User: The target is a nuclear transport factor 2 family protein from Rhodothermales. How does this starting nanobody sit on it?

Target: MRSLLLTLLLAGSLSAPALSQEVDWPEAAPEDVETLDGIMRAYYEVVSGAEGDPAEWERDKSLHIPEALVVITSARGDSVVFRPISISDWHANSGPVRARSFYEYEISREVRQHGSTVHVWSTYEWKSAPDGPVGGRGINSIEMVWDGSRYWITSWSFDGRGTPVPLEYMPQDIPGAWNGDR

Nanobody: QVQLQESGGGLVQAGGSLRLSCAASGRTSDIEAMGWFRQAPGKEREFVAAIDWSGGSTYDADSVKGRFAISRDNAKNTVYLQMNSLKPEDTAVYYCAASVYDSPSNPFFFFEYWGQGTQVTVSS

This is the structural model for those sequences.
């Protein structure tokens, strides 16, 4: 449906701008994408590491469809500013190395799934050192699809303003709740 | 917010040197890094070098390591790219870029602000 709209009506070299070239895209490691736990672990691992470490841009791309949209929100005074950007353009506008030590991991998750469509409401923590104090918390809102063989991230967003995580989205001390590896 | 103005581009023979400058103006107090990217005809824009504004640490692309050096003058809000041992494949439009600090939870420099670009042409 959406590709028909994007194609704006295309056949061979008739006119359309959208589908004229192949997209060169990295292949994912199977363990990163064949399970929900796998892709969520990879999602956080790709942003974790020490200051000056190389960015894992190829691995990060491999988790996403080429058209994936990331929406980053931030504060500007009392206003909210947001930047929708493709995963490729986000990497292209970034340096190849980490600006700061940063270790991010999931602490709780809510999943909604209907057929091939999956949404994950993922609560995370981050630290500046692996054994240091928690530096902050947030929520990544992640949209995915299952294609019959693997998960693909299609979009995600997070609040970059430091909004406190509501208690209802923190790890729950109730039977059956998913709370990371705790 | 932040405006960037490059200067110093031009034509130079292979083996020669050139120094690019980029002055930042506007809301410069939030700058966490400045850097240089380049784009040759028919190619995607690529990273060249960056400098952490407060700490002064530098980061260079492998293709320019040992030949180019990024530096800064904090008093003038200006970043420089010294380019030595230039090769024809260094021919490109060079863009100055700035990253502003927007969250402790963003571990990468994200270059949001860009100059208009300055042409560097290296003749063989």
């Amino acid at each position: 449906m959406r590709s028909l709209l994007l194609t704006l009506l295309l056949a061979g070299s008739l006119s359309a701008p959208a589908l004229s070239q192949e997209v060169d895209w990295p292949e994912a490691a199977p363990e990163d994408v064949e399970t929900l736990d796998g892709i969520m672990r990879a999602y956080y691992e790709v942003v974790s590491g020490a200051e000056g470490d190389p960015a894992e841009w190829e691995r990060d791309k491999s988790l996403h469809i080429p058209e994936a949209l990331v929406v980053i929100t931030s504060a500007r005074g009392d206003s909210v500013v947001f930047r929708p950007i493709s995963i490729s353009d986000w990497h292209a506008n970034s340096g190849p190395v980490r600006a700061r030590s940063f270790y991010e991991y999931e602490i709780s998750r809510e999943v909604r799934q209907h057929g091939s469509t999956v949404h994950v409401w993922s609560t995370y923590e981050w630290k500046s050192a692996p054994d240091g104090p928690v530096g902050g918390r947030g929520i990544n809102s992640i949209e995915m699809v299952w294609d019959g063989s693997r998960y693909w991230i299609t979009s995600w967003s997070f609040d970059g303003r430091g909004t406190p995580v509501p208690l209802e989205y923190m790890p729950q001390d109730i039977p059956g709740a998913w709370n990371g590896d705790r | 917010q932040v405006q960037l103005q490059e200067s110093g581009g031009g034509l130079v023979q292979a083996g020669g040197s050139l120094r690019l400058s980029c002055a930042a103006s506007g809301r410069t107090s939030d700058i966490e890094a400045m850097g240089w990217f380049r784009q040759a005809p028919g190619k995607e824009r690529e990273f060249v070098a960056a400098i952490d504004w407060s700490g002064g640490s530098t980061y260079d692309a492998d293709s320019v390591k040992g030949r180019f050096a990024i530096s800064r003058d904090n008093a003038k809000n200006t970043v420089y790219l010294q380019m030595n041992s230039l090769k024809p494949e260094d021919t490109a439009v060079y863009y100055c870029a700035a990253s502003v600090y927007d969250s402790p939870s963003n571990p990468f420099f994200f270059f949001e602000y860009w100059g208009q670009g300055t042409q560097v042409t290296v003749s063989s």

Model: Mostly through CDR3. Numbering each chain sequentially, binder F108 rests against target V47, A55, W57 and R98, and binder F110 against target R83, I85, W90 and N93. Binder P107 and F111 form hydrogen bonds with the target's backbone. Every structure and effect on binding here is a computed prediction, not a measurement.

User: What about a step in CDR3, with Y to L at position 101 and F to Y at position 109?

Model: Y101 has no steady contact, while F109 leans on target A99. The pair comes out level in the prediction, so the start remains the current lead. Tyrosine keeps that packing and bonds to target S94 through its backbone, suggesting that the hydroxyl adds little.

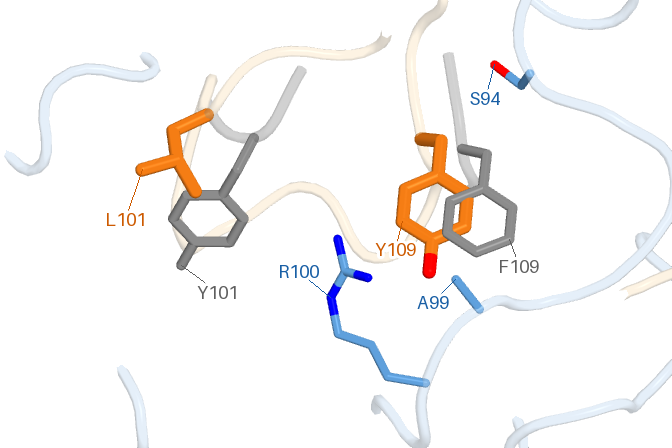
Y to L at position 101 and F to Y at position 109, old side chains gray and new orange, with target S94, A99 and R100 in blue. These views use one predicted model apiece and draw its polar contacts as dashes; the text counts only contacts that most of the models share.

User: And F to Y at position 108 with F to P at position 111?

Model: F108 occupies the pocket around target W57, and F111 pairs backbones with target N93. This comes out far behind in the prediction, with no reliable placement. Proline lacks a backbone NH and the pocket may disfavor a hydroxyl, so either could be responsible.

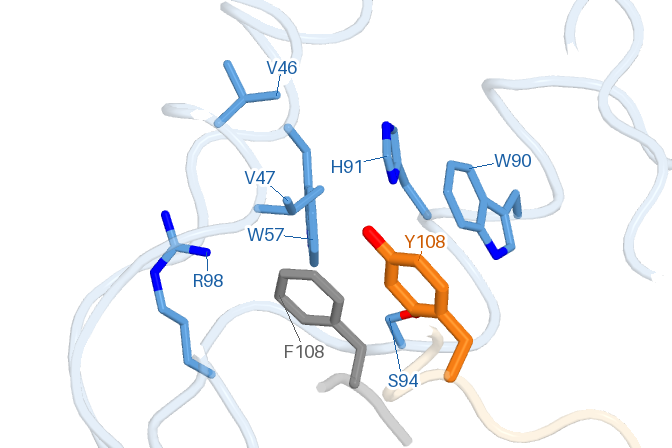
F to Y at position 108, with target V47, W57 and W90.

User: What about F to N at position 111 and E to D at position 112?

Model: Beside F111's backbone bond, E112 forms a salt bridge with target R83. The prediction is about level, and neither edit is kept. In a different pose, asparagine bonds to target R100 and aspartate grazes target N93, so new contacts may offset lost ones.

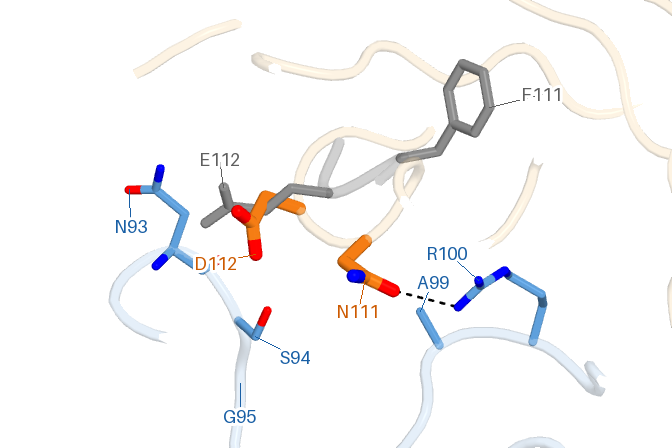
F to N at position 111 and E to D at position 112 near target N93 and R100, with the old binder overlaid on the new pose.

User: In CDR2, what do S to R at position 57 and Y to F at position 59 do?

Model: S57 has no regular partner, and Y59 touches target V97. Together the edits come out ahead in the prediction and become the current lead. Arginine forms a salt bridge with target E51, while phenylalanine covers target V97 and A99. Charge pairing and nonpolar packing may both help.

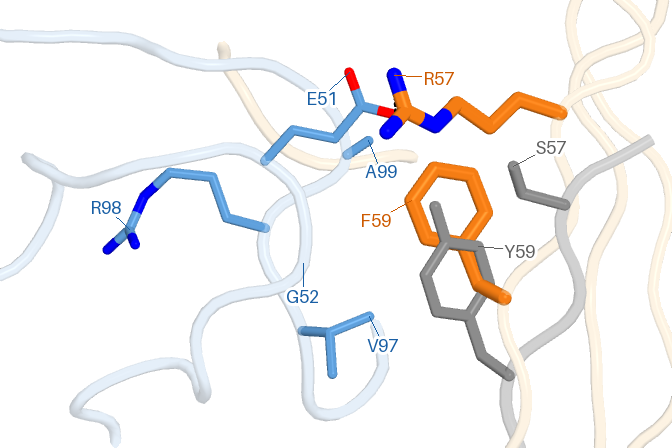
S to R at position 57 and Y to F at position 59, with target E51, V97 and A99.

User: Back in CDR3, S to E at position 105 and F to G at position 108?

Model: S105 only brushes the target's aromatic patch around Y124, whereas F108 fills its pocket. This step comes out behind. The pose shifts and glutamate bonds to target Y124 and W126, but that probably cannot repay the loss of the ring.

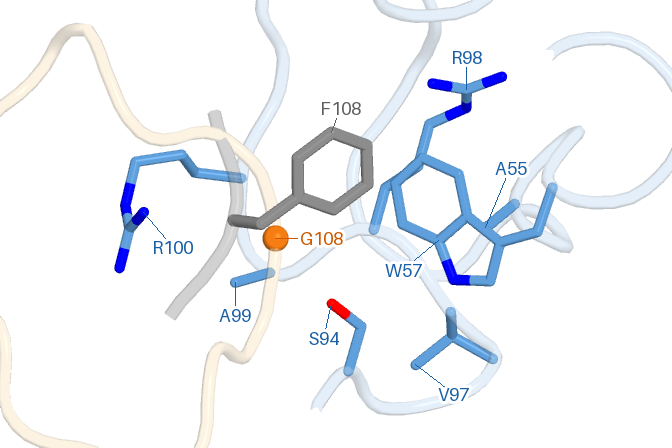
F to G at position 108, with target A55, W57 and V97.

User: How about R to D at position 57, S to K at position 103 and E to Q at position 112?

Model: In the current lead, these residues meet target E51, G160 and R76, respectively. The trio comes out behind in the prediction. Lysine packs against target F158 and glutamine against target R83, but the salt bridges vanish and aspartate faces the negative E51, a plausible penalty.

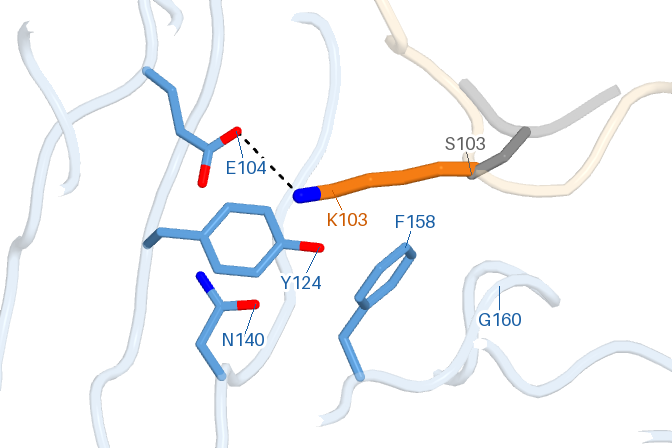
S to K at position 103, with target F158 and G160.

User: What about N to Y at position 106 and F to Y at position 110?

Model: N106 bonds through its backbone to target R100, and F110 lies on the patch around target W90. This design comes out ahead and becomes the current lead. Binder Y106 keeps that bond, packs against target W90 and hydrogen-bonds to W90 and S94, while binder Y110 retains most of the old packing. The added contacts point to position 106, though the edits are not separated.

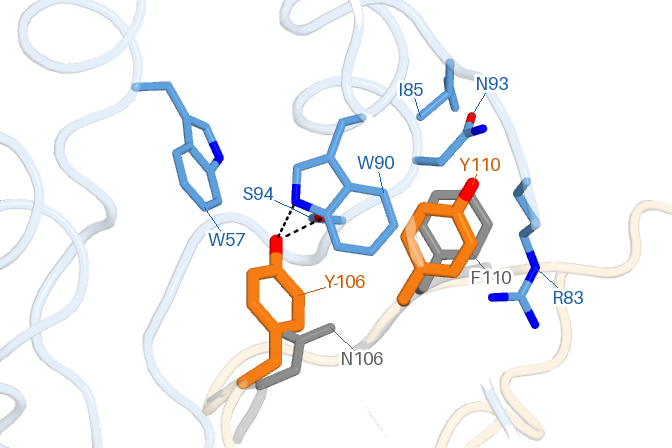
N to Y at position 106 and F to Y at position 110, with target I85, W90 and S94.

User: Then Y to E at position 106 and F to W at position 108?

Model: Y106 holds target W90 and S94, and F108 sits in the pocket. In the prediction, the pair comes out behind. Glutamate gains a salt bridge with target R83 but gives up the tyrosine's side-chain contacts, and tryptophan loses target V97 and R98. Either loss could matter.

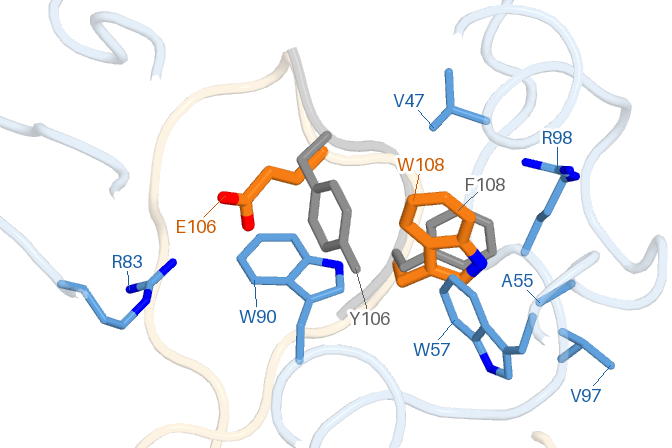
Y to E at position 106 and F to W at position 108, with target W57, R83 and W90.

User: And P to N at position 107 with Y to H at position 110?

Model: P107 touches target R98, A99 and F102, while binder Y110 covers target I85, W90 and N93. The result comes out far behind. Both replacements make hydrogen bonds, asparagine to the target's backbone and histidine to target W90 and S94. These may not make up for proline's rigidity and tyrosine's broader packing.

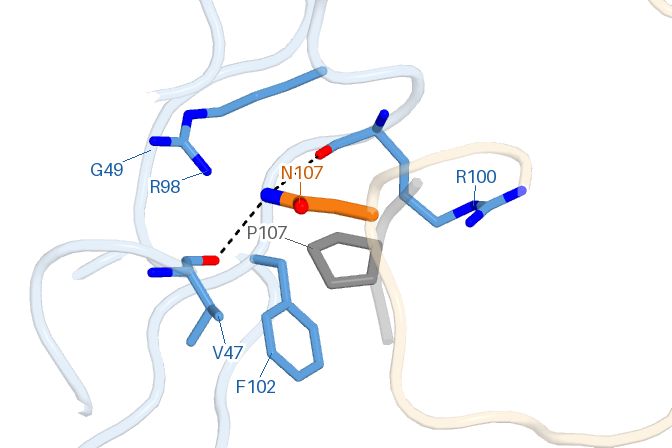
P to N at position 107, with target V47, R100 and F102.

User: What of Y to I at position 101 and P to M at position 107?

Model: Y101 now touches target I72, and the proline rests on target R98 and F102. These edits come out behind in the prediction, with a shifted pose. Methionine reaches target V47, but isoleucine finds no lasting contact. Losing proline may loosen the loop.

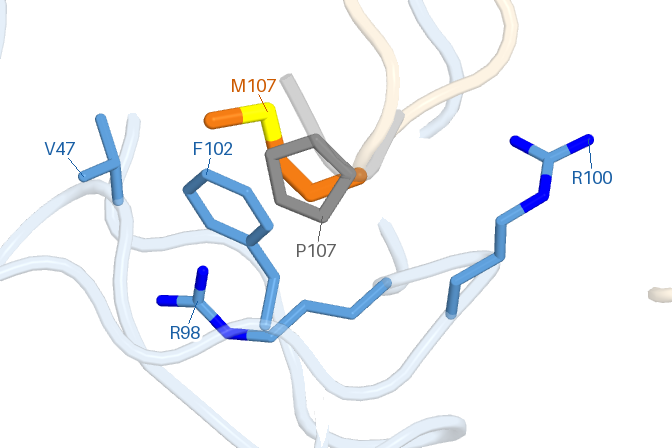
P to M at position 107, with target V47, R98 and F102.

User: How do R to K at position 57 and Y to F at position 101 fare?

Model: The arginine pairs with target E51, and the tyrosine meets target I72. The design comes out level, leaving the current lead in place. Lysine keeps the salt bridge and phenylalanine touches target I72 and S74, so similar chemistry seems sufficient.

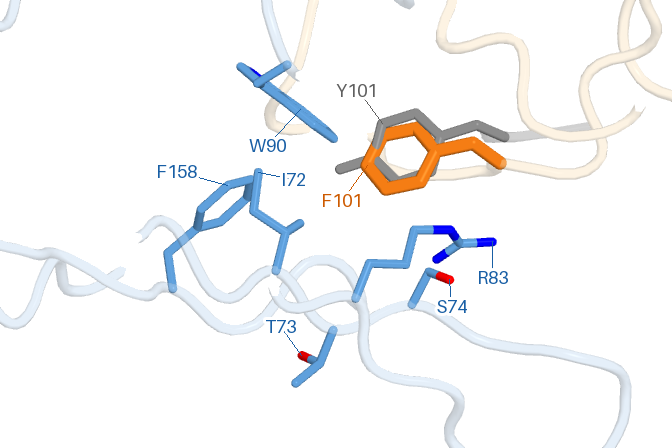
Y to F at position 101, with target I72 and S74.

User: What about F to G at position 108 and Y to P at position 110?

Model: These rings cover the target's W57 pocket and W90 patch. Without them the design comes out far behind, and the prediction settles on no trustworthy pose. It probably loses its main hydrophobic anchors, and proline may also distort the loop.

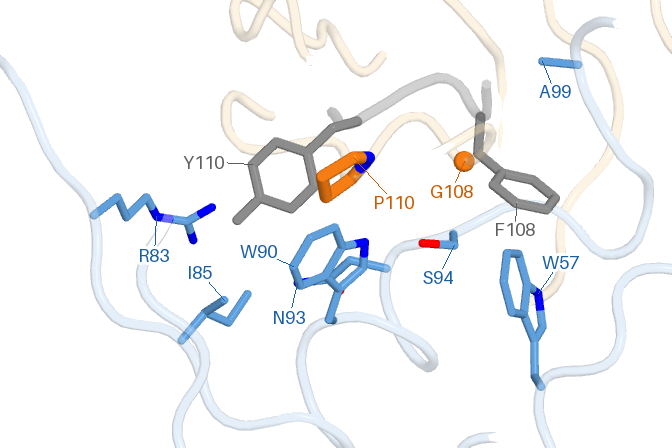
F to G at position 108 and Y to P at position 110, with target W57, I85 and W90.

User: Suppose Y to F at position 101, P to I at position 107 and F to G at position 108?

Model: The old residues touch target I72, F102 and the pocket, respectively. This too comes out far behind. The pose shifts, phenylalanine makes no steady contact, and isoleucine moves onto target V47, A55 and W57, apparently a poor substitute for the proline and ring together.

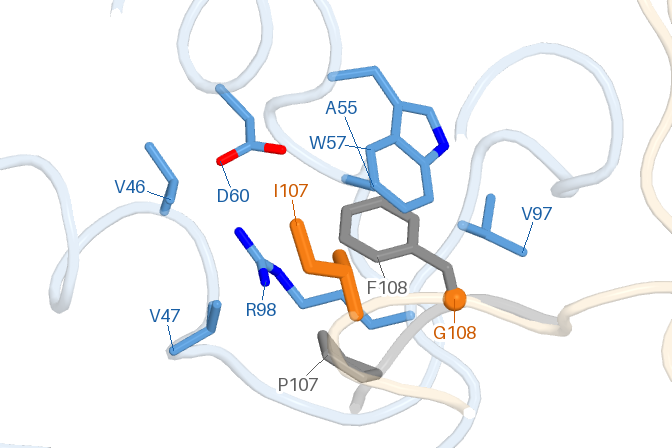
P to I at position 107 and F to G at position 108 near target V47, A55 and W57, with the old binder overlaid on the new pose.

User: And S to T at position 105, P to F at position 107 and Y to H at position 110?

Model: Serine bonds to target Y124, proline rests on target F102, and tyrosine covers the W90 patch. In the prediction, this comes out far behind. Phenylalanine reaches target V47, but threonine disengages, histidine misses target I85, and binder Y106 loses its side-chain hydrogen bonds. The disruption seems to spread along the loop.

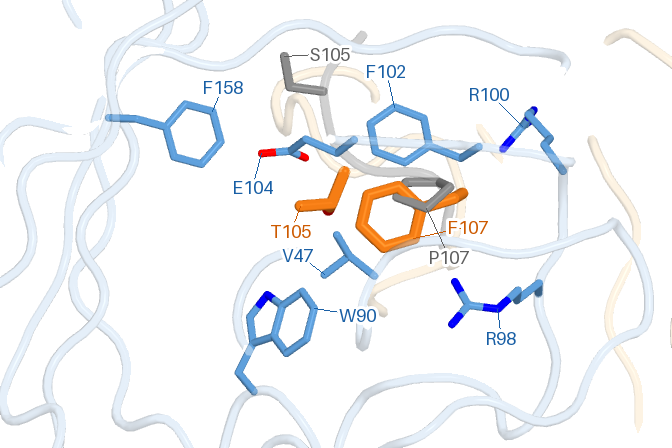
S to T at position 105 and P to F at position 107, with target V47 and F102.

User: What about Y to E at position 101, S to N at position 103 and F to I at position 109?

Model: Tyrosine touches target I72, serine's backbone bonds to target R100, and phenylalanine meets target G95 and A99. The trio comes out ahead in the prediction and becomes the current lead. Glutamate only skims target S74, asparagine adds packing against target F158, and isoleucine preserves the old contacts. Binder F47 also gains target G95. The extra packing may help, but no single edit can be credited.

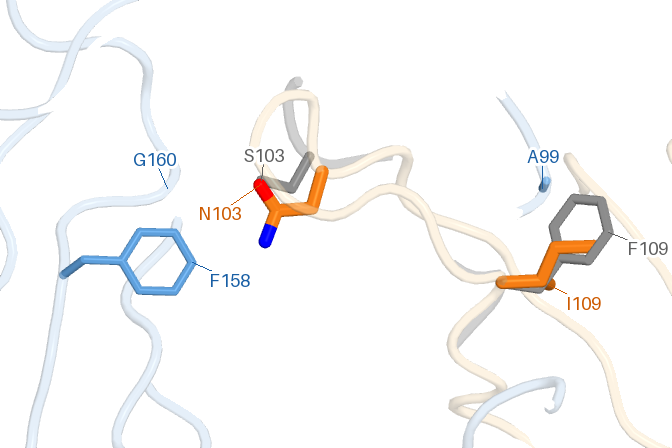
S to N at position 103 and F to I at position 109, with target A99, F158 and G160.

User: How about G to D at position 56 in CDR2 and D to P at position 102 in CDR3?

Model: Neither residue steadily touches the target. The step comes out level and is not kept. The replacements also make no contact, and a new salt bridge between binder E101 and target R76 brings no evident benefit.

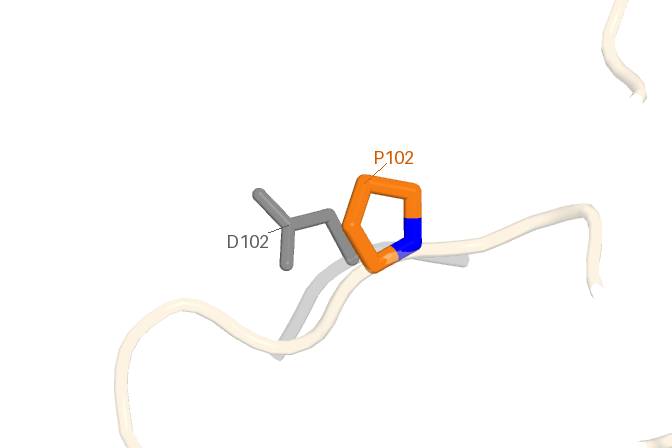
D to P at position 102, with no target residue near enough to draw.

User: And S to D at position 29, S to D at position 54 and G to D at position 56?

Model: These CDR1 and CDR2 residues lack stable partners. Again the prediction is level, and the current lead stays. The aspartates remain off the interface, which probably explains why their charge is tolerated.

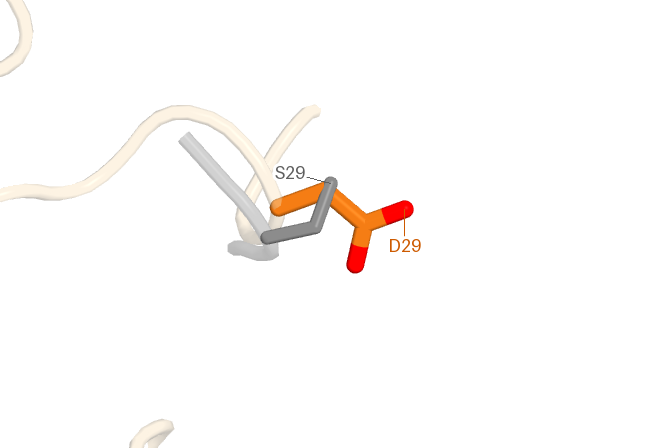
S to D at position 29, with no target residue near enough to draw.

User: What about S to Y at position 105 and F to N at position 111?

Model: Serine bonds to target Y124, and phenylalanine pairs backbones with target N93. The pair comes out behind in the prediction. Tyrosine spreads over target Y124, W126, G136 and G162, and asparagine keeps the backbone bond. Binder N103 loses target F158, but the contacts do not clearly explain the result.

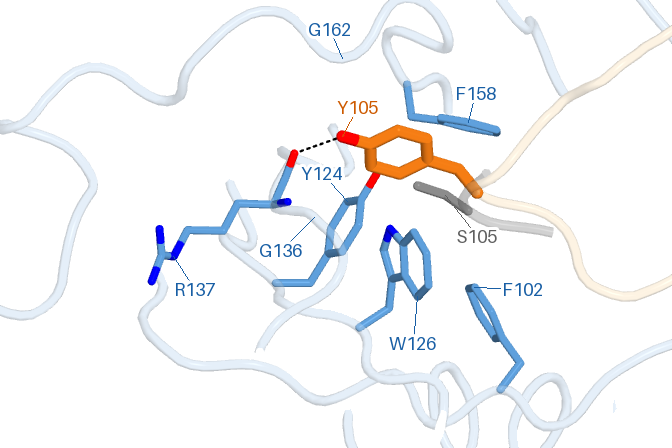
S to Y at position 105, with target Y124, W126 and R137.

User: Which design is best overall?

Model: The one carrying R57, F59, E101, N103, Y106, I109 and Y110. It comes out far ahead of the start in the prediction, with a confidently modelled interface.

Its sequence: QVQLQESGGGLVQAGGSLRLSCAASGRTSDIEAMGWFRQAPGKEREFVAAIDWSGGRTFDADSVKGRFAISRDNAKNTVYLQMNSLKPEDTAVYYCAASVEDNPSYPFIYFEYWGQGTQVTVSS

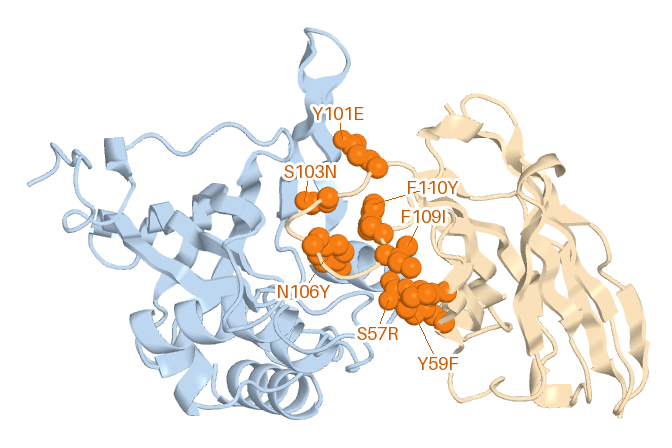
The final complex, with the target pale blue, the binder pale orange and side chains that differ from the start as orange spheres.

User: So what does this target want from a binder?

Model: The predictions favor a CDR3 built around proline at 107, phenylalanine at 108 in the target's V47, A55 and W57 pocket, and aromatic rings at 106 and 110 against target W90, with tyrosine at 106 adding hydrogen bonds. In CDR2, they favor a positive side chain at 57 facing target E51 and a ring at 59 over target V97. Position 109 accepts aromatic or branched hydrophobic side chains, and a small serine suits 105.

The edits come in groups, so individual roles are inferred. Still, the predictions argue against replacing binder S105, P107 or F108, or placing an acid at 57 or 106, histidine at 110, or proline at 110 or 111.